# Fitting a helical minibinder to a response regulator

The starting design is a 92-residue minibinder whose three helices all touch its target, a DNA-binding response regulator from Actinomycetota.

Target sequence: MNTSPRPRVDGSPGAPLSIALVNDYEIIIHGLAAMLAPYSDRLEVVELEVGGEPNRPADVALFDTFAGRKHALTRSAAMIDDGLVEHVVLYTWDASADFLSEAARIGVSGVLLKSETASELVTSIERIADGERLGLEHVTRGRRSESDEELSAREREVLALLALGLTNRQIAEELFLSSETVKTYVKRIFTKLDVSNRVQAAALASARSLGPPPGRLDQSARVSST

Starting binder sequence: MSNEKAIKELLELLEELLESAEKKDYILVLEFASSILIAVEYLKLVDFSEEDKKRIETAEKIADIYFEIGKKAVEEGFKEVEEFMKKILEEQ

Modelled complex:
Amino acid sequence: MNTSPRPRVDGSPGAPLSIALVNDYEIIIHGLAAMLAPYSDRLEVVELEVGGEPNRPADVALFDTFAGRKHALTRSAAMIDDGLVEHVVLYTWDASADFLSEAARIGVSGVLLKSETASELVTSIERIADGERLGLEHVTRGRRSESDEELSAREREVLALLALGLTNRQIAEELFLSSETVKTYVKRIFTKLDVSNRVQAAALASARSLGPPPGRLDQSARVSST
Amino acid sequence: MSNEKAIKELLELLEELLESAEKKDYILVLEFASSILIAVEYLKLVDFSEEDKKRIETAEKIADIYFEIGKKAVEEGFKEVEEFMKKILEEQ
């Protein structure tokens, strides 16, 4: 038997897209459904899923996330793997580069900000269904910038404090982290920025030159040449 | 959905909002504040007791305040990081 699955919604021109609303709170899902109801000639809500994953085919699953928390991305990956919904779209306030990079990596079709009006949201969903990757256009597919795309929100905060000259202990106190956790962030920042010490990281993060760099103290640069 | 469950969910969202604000997690402040505001538009259509209507109105007012706080904090935070990155790139 040939595995030629049916299109999820194969409408004539003007047929509404089918949408599943996914959220952990029932009152939020009802609020979203009420917000979309005036647009039912363009988006038809076919499933309200509280706490789980869609059980019916749909063109779009709109995932109401909470700051790109791991559950939203993990559940999005599961929906993408399952194949019941054609497009998984995140609906969130989190626009950080780390969030966008992770969403793109797992195959999310778009990320839409909760600042949009209902009319704008409907239009954006239609554009995503047509193949646009809204909210992901700043992420380079198949290409990675180690410095910009891989710095997490926490790493950017740590880098900013490094640039101000704070010690790891002072950074830990400021951010309510352990010193060991800060050391881990600092090491990841060094790797992502391709620097080998705090002075180089601070200079890269700062608007001001730190003066003439000390003569390169690390003669092990020959190790990196191989 | 029962009225009791709806109020319970609203109060849980409010608790999460206030906890997020205490931790200065302004992305989560925006998430929970906007979620409360969306939910309240639905809850206003439901027939609640006068006591619960006042709870809903209070949650809306709190969410409105924290939504504006969260927007300001996030806008200022992003601008600060972007300015650092721009300056670094321009020093090339």

On binder helix 1, E9 and L13 cover target Y25 and I27, while K5 forms a salt bridge with target E26. Helix 2 runs from the target's F66 and W93 loops to its helix at I27–L32. From helix 3, binder F67 also meets target W93.

All structures and effects described here are predicted, and none is measured. Each candidate makes changes to the parent sequence, the best binder so far.

## Along the target helix and its neighbouring loops

Candidate 1, E41Y with R55K, is expected to strengthen the complex. Binder E41 has no steady partner, whereas tyrosine lies against target G31, A34 and M35. Position 55 makes no lasting contact either way, so the ring's coverage of this nonpolar patch is the likelier cause. Both changes enter the parent sequence.

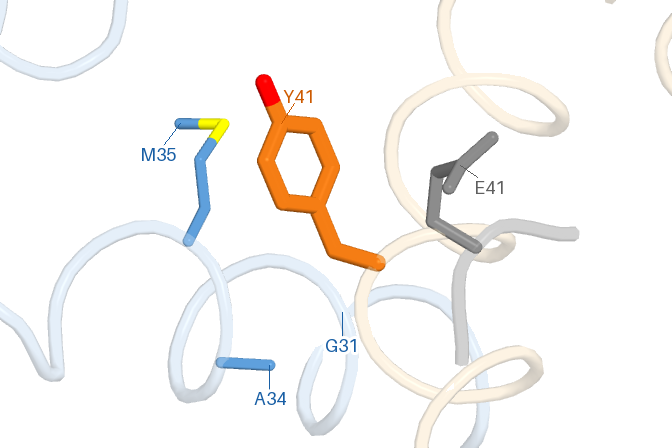
E41Y beside target G31, A34 and M35, with the old side chain gray, the new one orange and target residues blue. Here and below, any dashes link polar atoms that lie close in one sampled model; only those that persist from model to model count as bonds in the text.

Candidate 2, E9K with A39Y, shows a large loss in predicted affinity. In the parent sequence, E9 hydrogen-bonds to the backbone of target E26 and I27, and A39 rests on target I27. Lysine cannot accept such bonds, and tyrosine may be too bulky, but the variant has no reliable placement to confirm either idea.

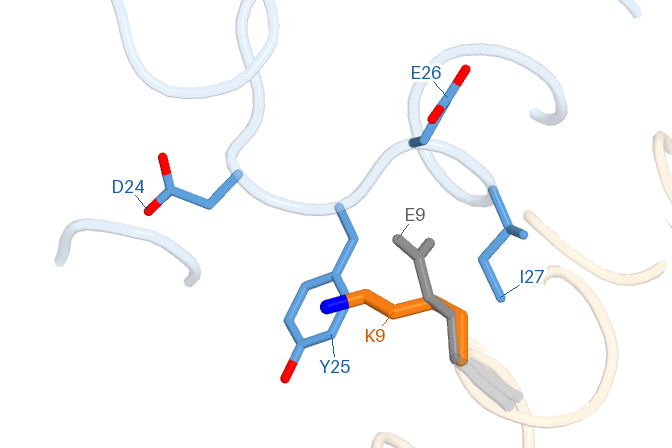
E9K laid onto the parent's pose, near target D24, Y25, E26 and I27.

Introducing E9P, I38L and A39I in candidate 3 sharply decreases modelled affinity. Its position on the target is uncertain. Proline removes the carboxylate of binder E9 and may distort helix 1, while the other changes reshape the surface facing target I27, G31 and L32.

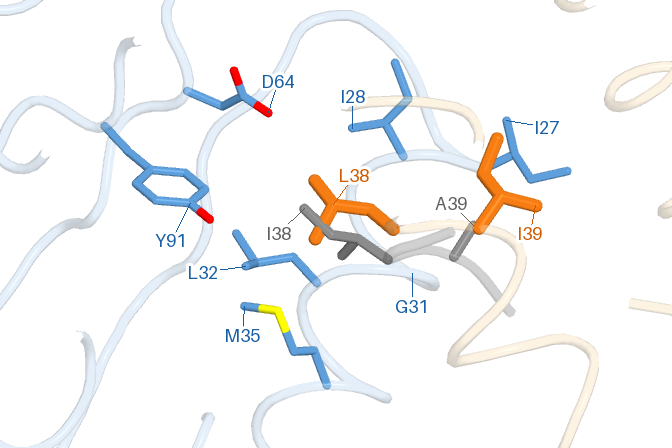
I38L and A39I with target I27, I28, G31, L32 and M35.

The computed affinity of candidate 4, E31W with Y42N, falls steeply. Binder E31 hydrogen-bonds to target T92 and the W93 backbone and pairs with target K114. Tryptophan packs nearby but supplies none of these polar links. Asparagine 42 still meets target H30, though with a smaller side chain. Either change could be responsible.

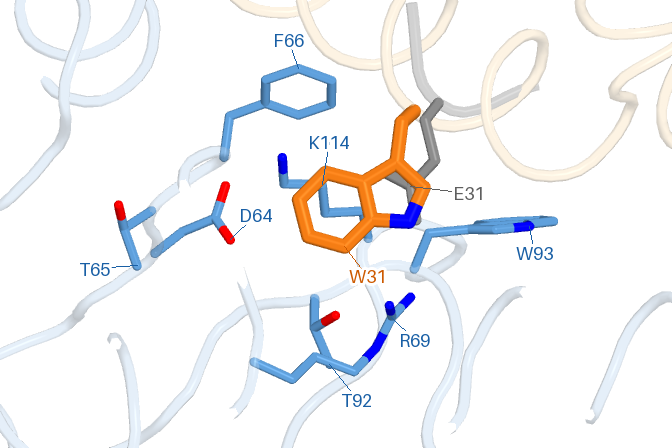
E31W among target D64, F66, T92, W93 and K114, with the old binder laid onto the new pose.

Candidate 5, S34Q with A39Y, is expected to weaken the complex greatly. Binder S34 hydrogen-bonds to target W93, and the longer glutamine may not fit there. No dependable pose emerges, as in the earlier A39Y candidate, which suggests crowding at position 39.

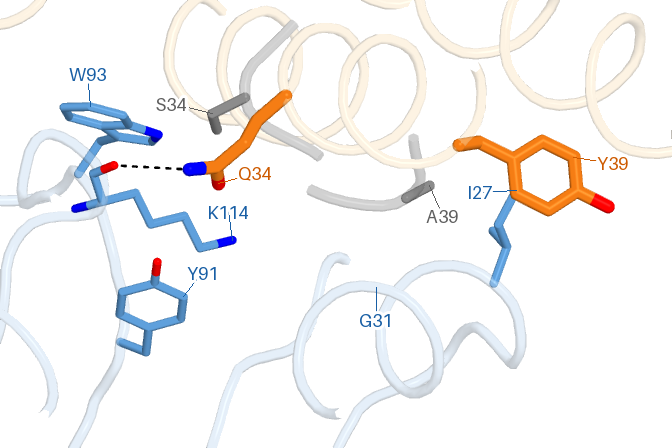
S34Q and A39Y with target I27, G31, W93 and K114.

Candidate 6, combining A6I, L13R and L30Q, shows essentially no change in predicted affinity. Binder I6 settles against target I27, but R13 gives up leucine's contacts with target I27 and I28, and position 30 loses its backbone hydrogen bond to target W93. Gains and losses may cancel, and the parent sequence stays.

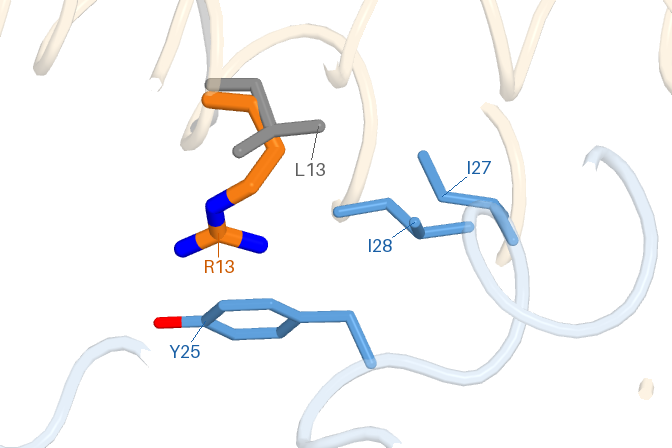
L13R near target Y25, I27 and I28, with the old binder laid onto the new pose.

Introducing E9D, I38L and Y42A in candidate 7 decreases predicted affinity. The shorter D9 loses the backbone bonds to target E26 and I27, and A42 offers target H30 only a methyl group. Binder L38 reaches target M35, but binder Y41 leaves it. Several losses coincide, so none can be singled out.

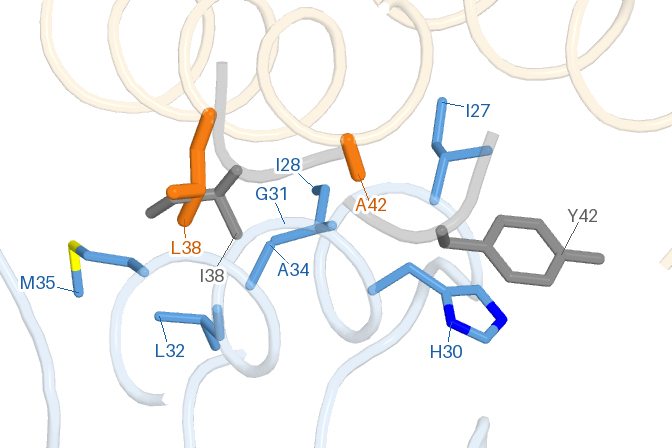
I38L and Y42A with target H30, G31, L32 and M35.

## The polar site and the patch around target I27

The modelled affinity of candidate 8, E31R with F32L, is roughly maintained. Arginine surrenders glutamate's polar links but forms a salt bridge with target D64, previously a like-charged neighbour, and bonds to the target T65 backbone. One polar network apparently substitutes for another. Binder L32 still touches target F66.

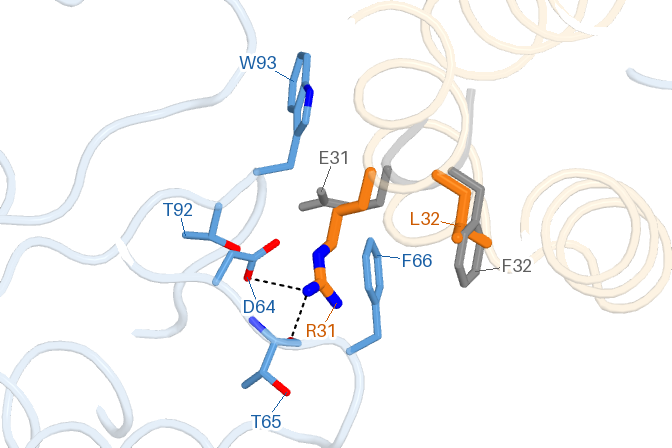
E31R and F32L near target D64, T65 and F66, with the old binder laid onto the new pose.

Candidate 9, E9W with E31V, is expected to weaken the complex severely. Both hydrogen-bonding glutamates become hydrophobic residues. Losing these anchors together is a plausible cause, although the variant cannot be placed with confidence.

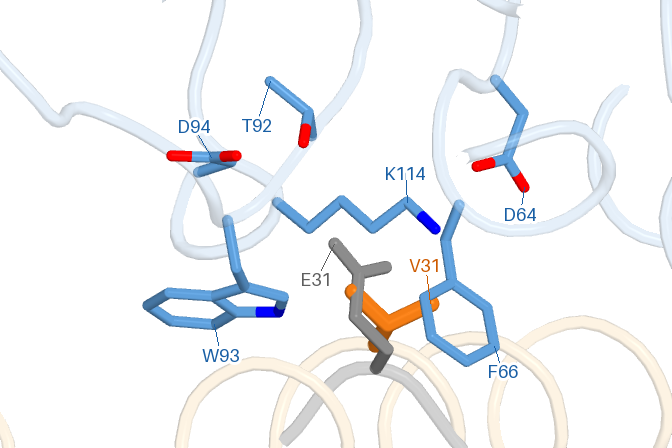
E31V laid onto the parent's pose, near target D64, T92, W93 and K114.

Candidate 10, combining L30Q, A39I and Q92M, shows a large loss in computed affinity. Binder I39 touches target I28 as well as I27, but the binder shifts and E9 loses its bond to the target E26 backbone. L30Q is tolerated in candidate 6, and position 92 has no steady contact, so suspicion again falls on bulk at position 39.

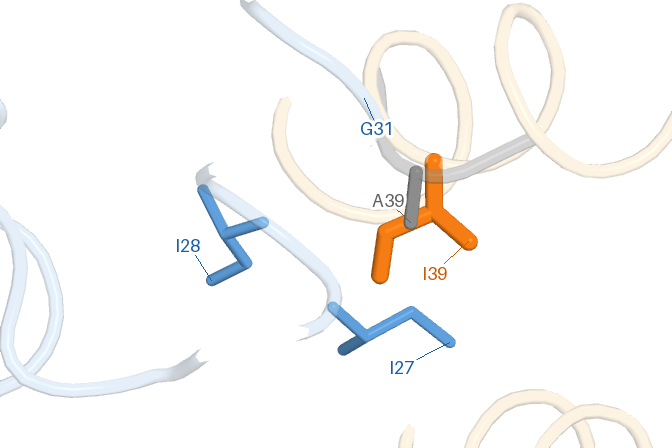
A39I beside target I27, I28 and G31.

Introducing E9D and Y41F in candidate 11 leaves predicted affinity about the same. Phenylalanine retains target A34 and M35, suggesting that the tyrosine hydroxyl is dispensable. Binder D9 again lacks the backbone bonds, so their absence alone probably does not explain the earlier losses.

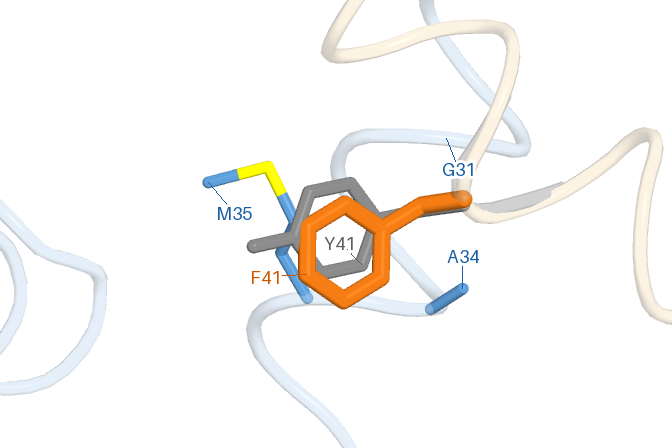
Y41F beside target G31, A34 and M35, with the old binder laid onto the new pose.

## The face of helix 2 and its flanks

The predicted affinity of candidate 12, combining S34T, S35G and F84L, increases. Threonine preserves serine's hydrogen bond to target W93 and contact with target K114, while glycine largely withdraws from target I28. The pose adjusts, with binder L84 now meeting target A163 and binder I88 meeting target L162. This nonpolar packing by helix 3 may explain the gain, though no change is isolated. All three join the parent sequence.

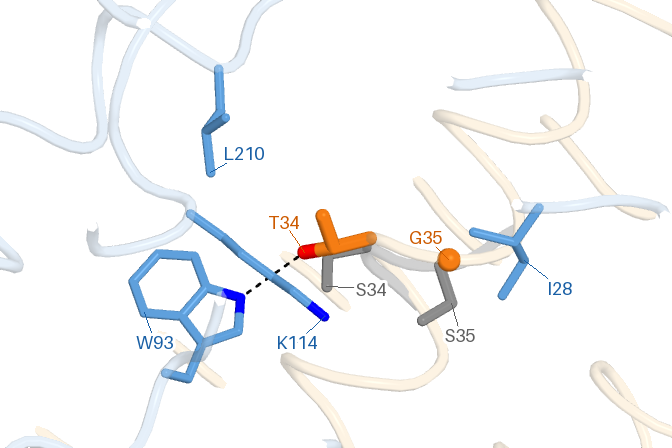
S34T and S35G near target I28, W93 and K114, with the old binder laid onto the new pose.

Candidate 13, E4K with F67Y, is expected to leave the complex about as stable. Position 4 has no steady target partner before or after, and tyrosine 67 preserves aromatic packing against target W93.

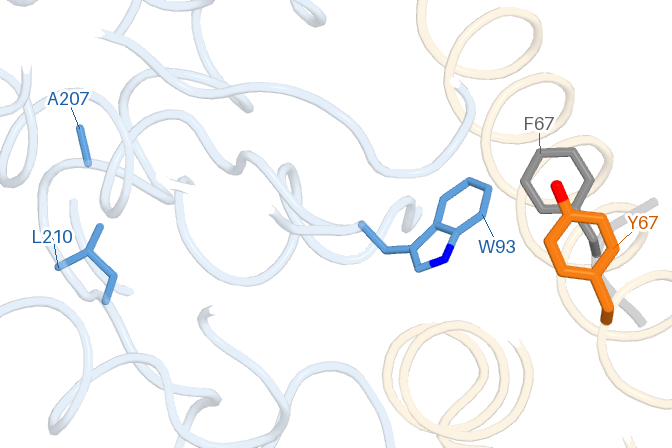
F67Y with target W93, A207 and L210.

Candidate 14, combining L37P, I38T and M85I, shows a loss in modelled affinity. Proline may disturb helix 2, and threonine brings a polar group to target G31 and L32. Binder position 85 also trades target L193 for V199 and A202, while binder I88 leaves target L162. Any of these could contribute.

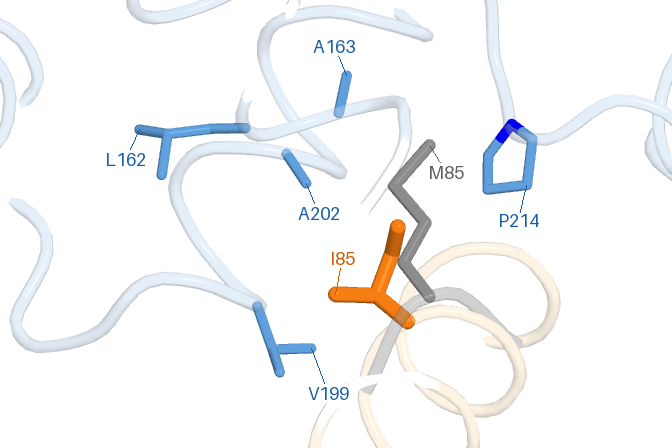
M85I near target L162, V199 and A202, with the old binder laid onto the new pose.

Introducing M1Y, Y42Q and K71D in candidate 15 decreases computed affinity. Binder Y1 keeps methionine's partners, and position 71 has none. Glutamine 42 touches target H30 and A34 but lacks an aromatic ring, which may matter. Contacts with target G31 from binder Y41, and with target L162 from binder I88, also disappear.

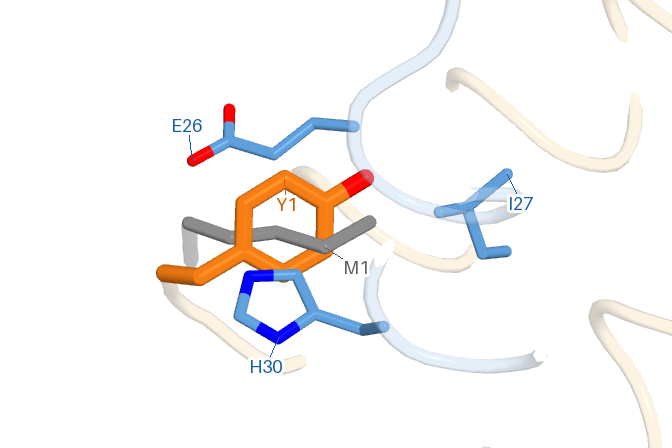
M1Y beside target E26, I27 and H30.

The predicted affinity of candidate 16, combining I38L, Y41I and L84R, is approximately maintained. Binder L38 and I41 keep nonpolar cover over target L32 and M35. Arginine 84 leaves target A163 and only grazes its neighbours, perhaps offset by new packing at target Y25, I27 and I28.

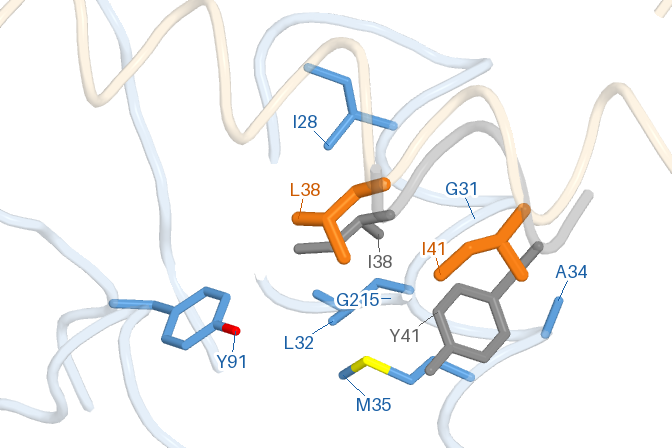
I38L and Y41I with target I28, L32, A34 and M35.

## The whole interface

Candidate 12 is the best design overall. It carries S34T, S35G, E41Y, R55K and F84L, has a confidently modelled interface, and is predicted to bind far better than the starting design.

Final binder sequence: MSNEKAIKELLELLEELLESAEKKDYILVLEFATGILIAVYYLKLVDFSEEDKKKIETAEKIADIYFEIGKKAVEEGFKEVEELMKKILEEQ

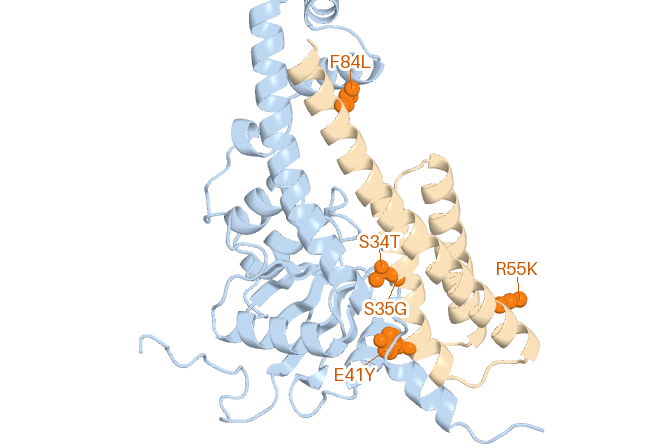
The final complex, with the target pale blue, the binder pale orange and side chains that differ from the start as orange spheres.

The predictions favor nonpolar cover for the target's I27–M35 helix from binder L13, I38 and position 41, where tyrosine, phenylalanine and isoleucine all appear workable. Binder position 31 suits a charged, hydrogen-bonding residue, either glutamate toward target K114 or arginine toward target D64. The models also favor an acidic residue at binder position 9, a small hydroxyl side chain at 34 and an aromatic ring at 67, the latter two against target W93. Binder G35 and L84 accompany the best pose, in which helix 3 packs against target L162 and A163.

The changes to avoid are enlarging binder A39, replacing binder Y42, making positions 9 or 31 hydrophobic, and putting proline into the contacting helices. Each consistently accompanies weaker predicted binding, although always alongside other changes.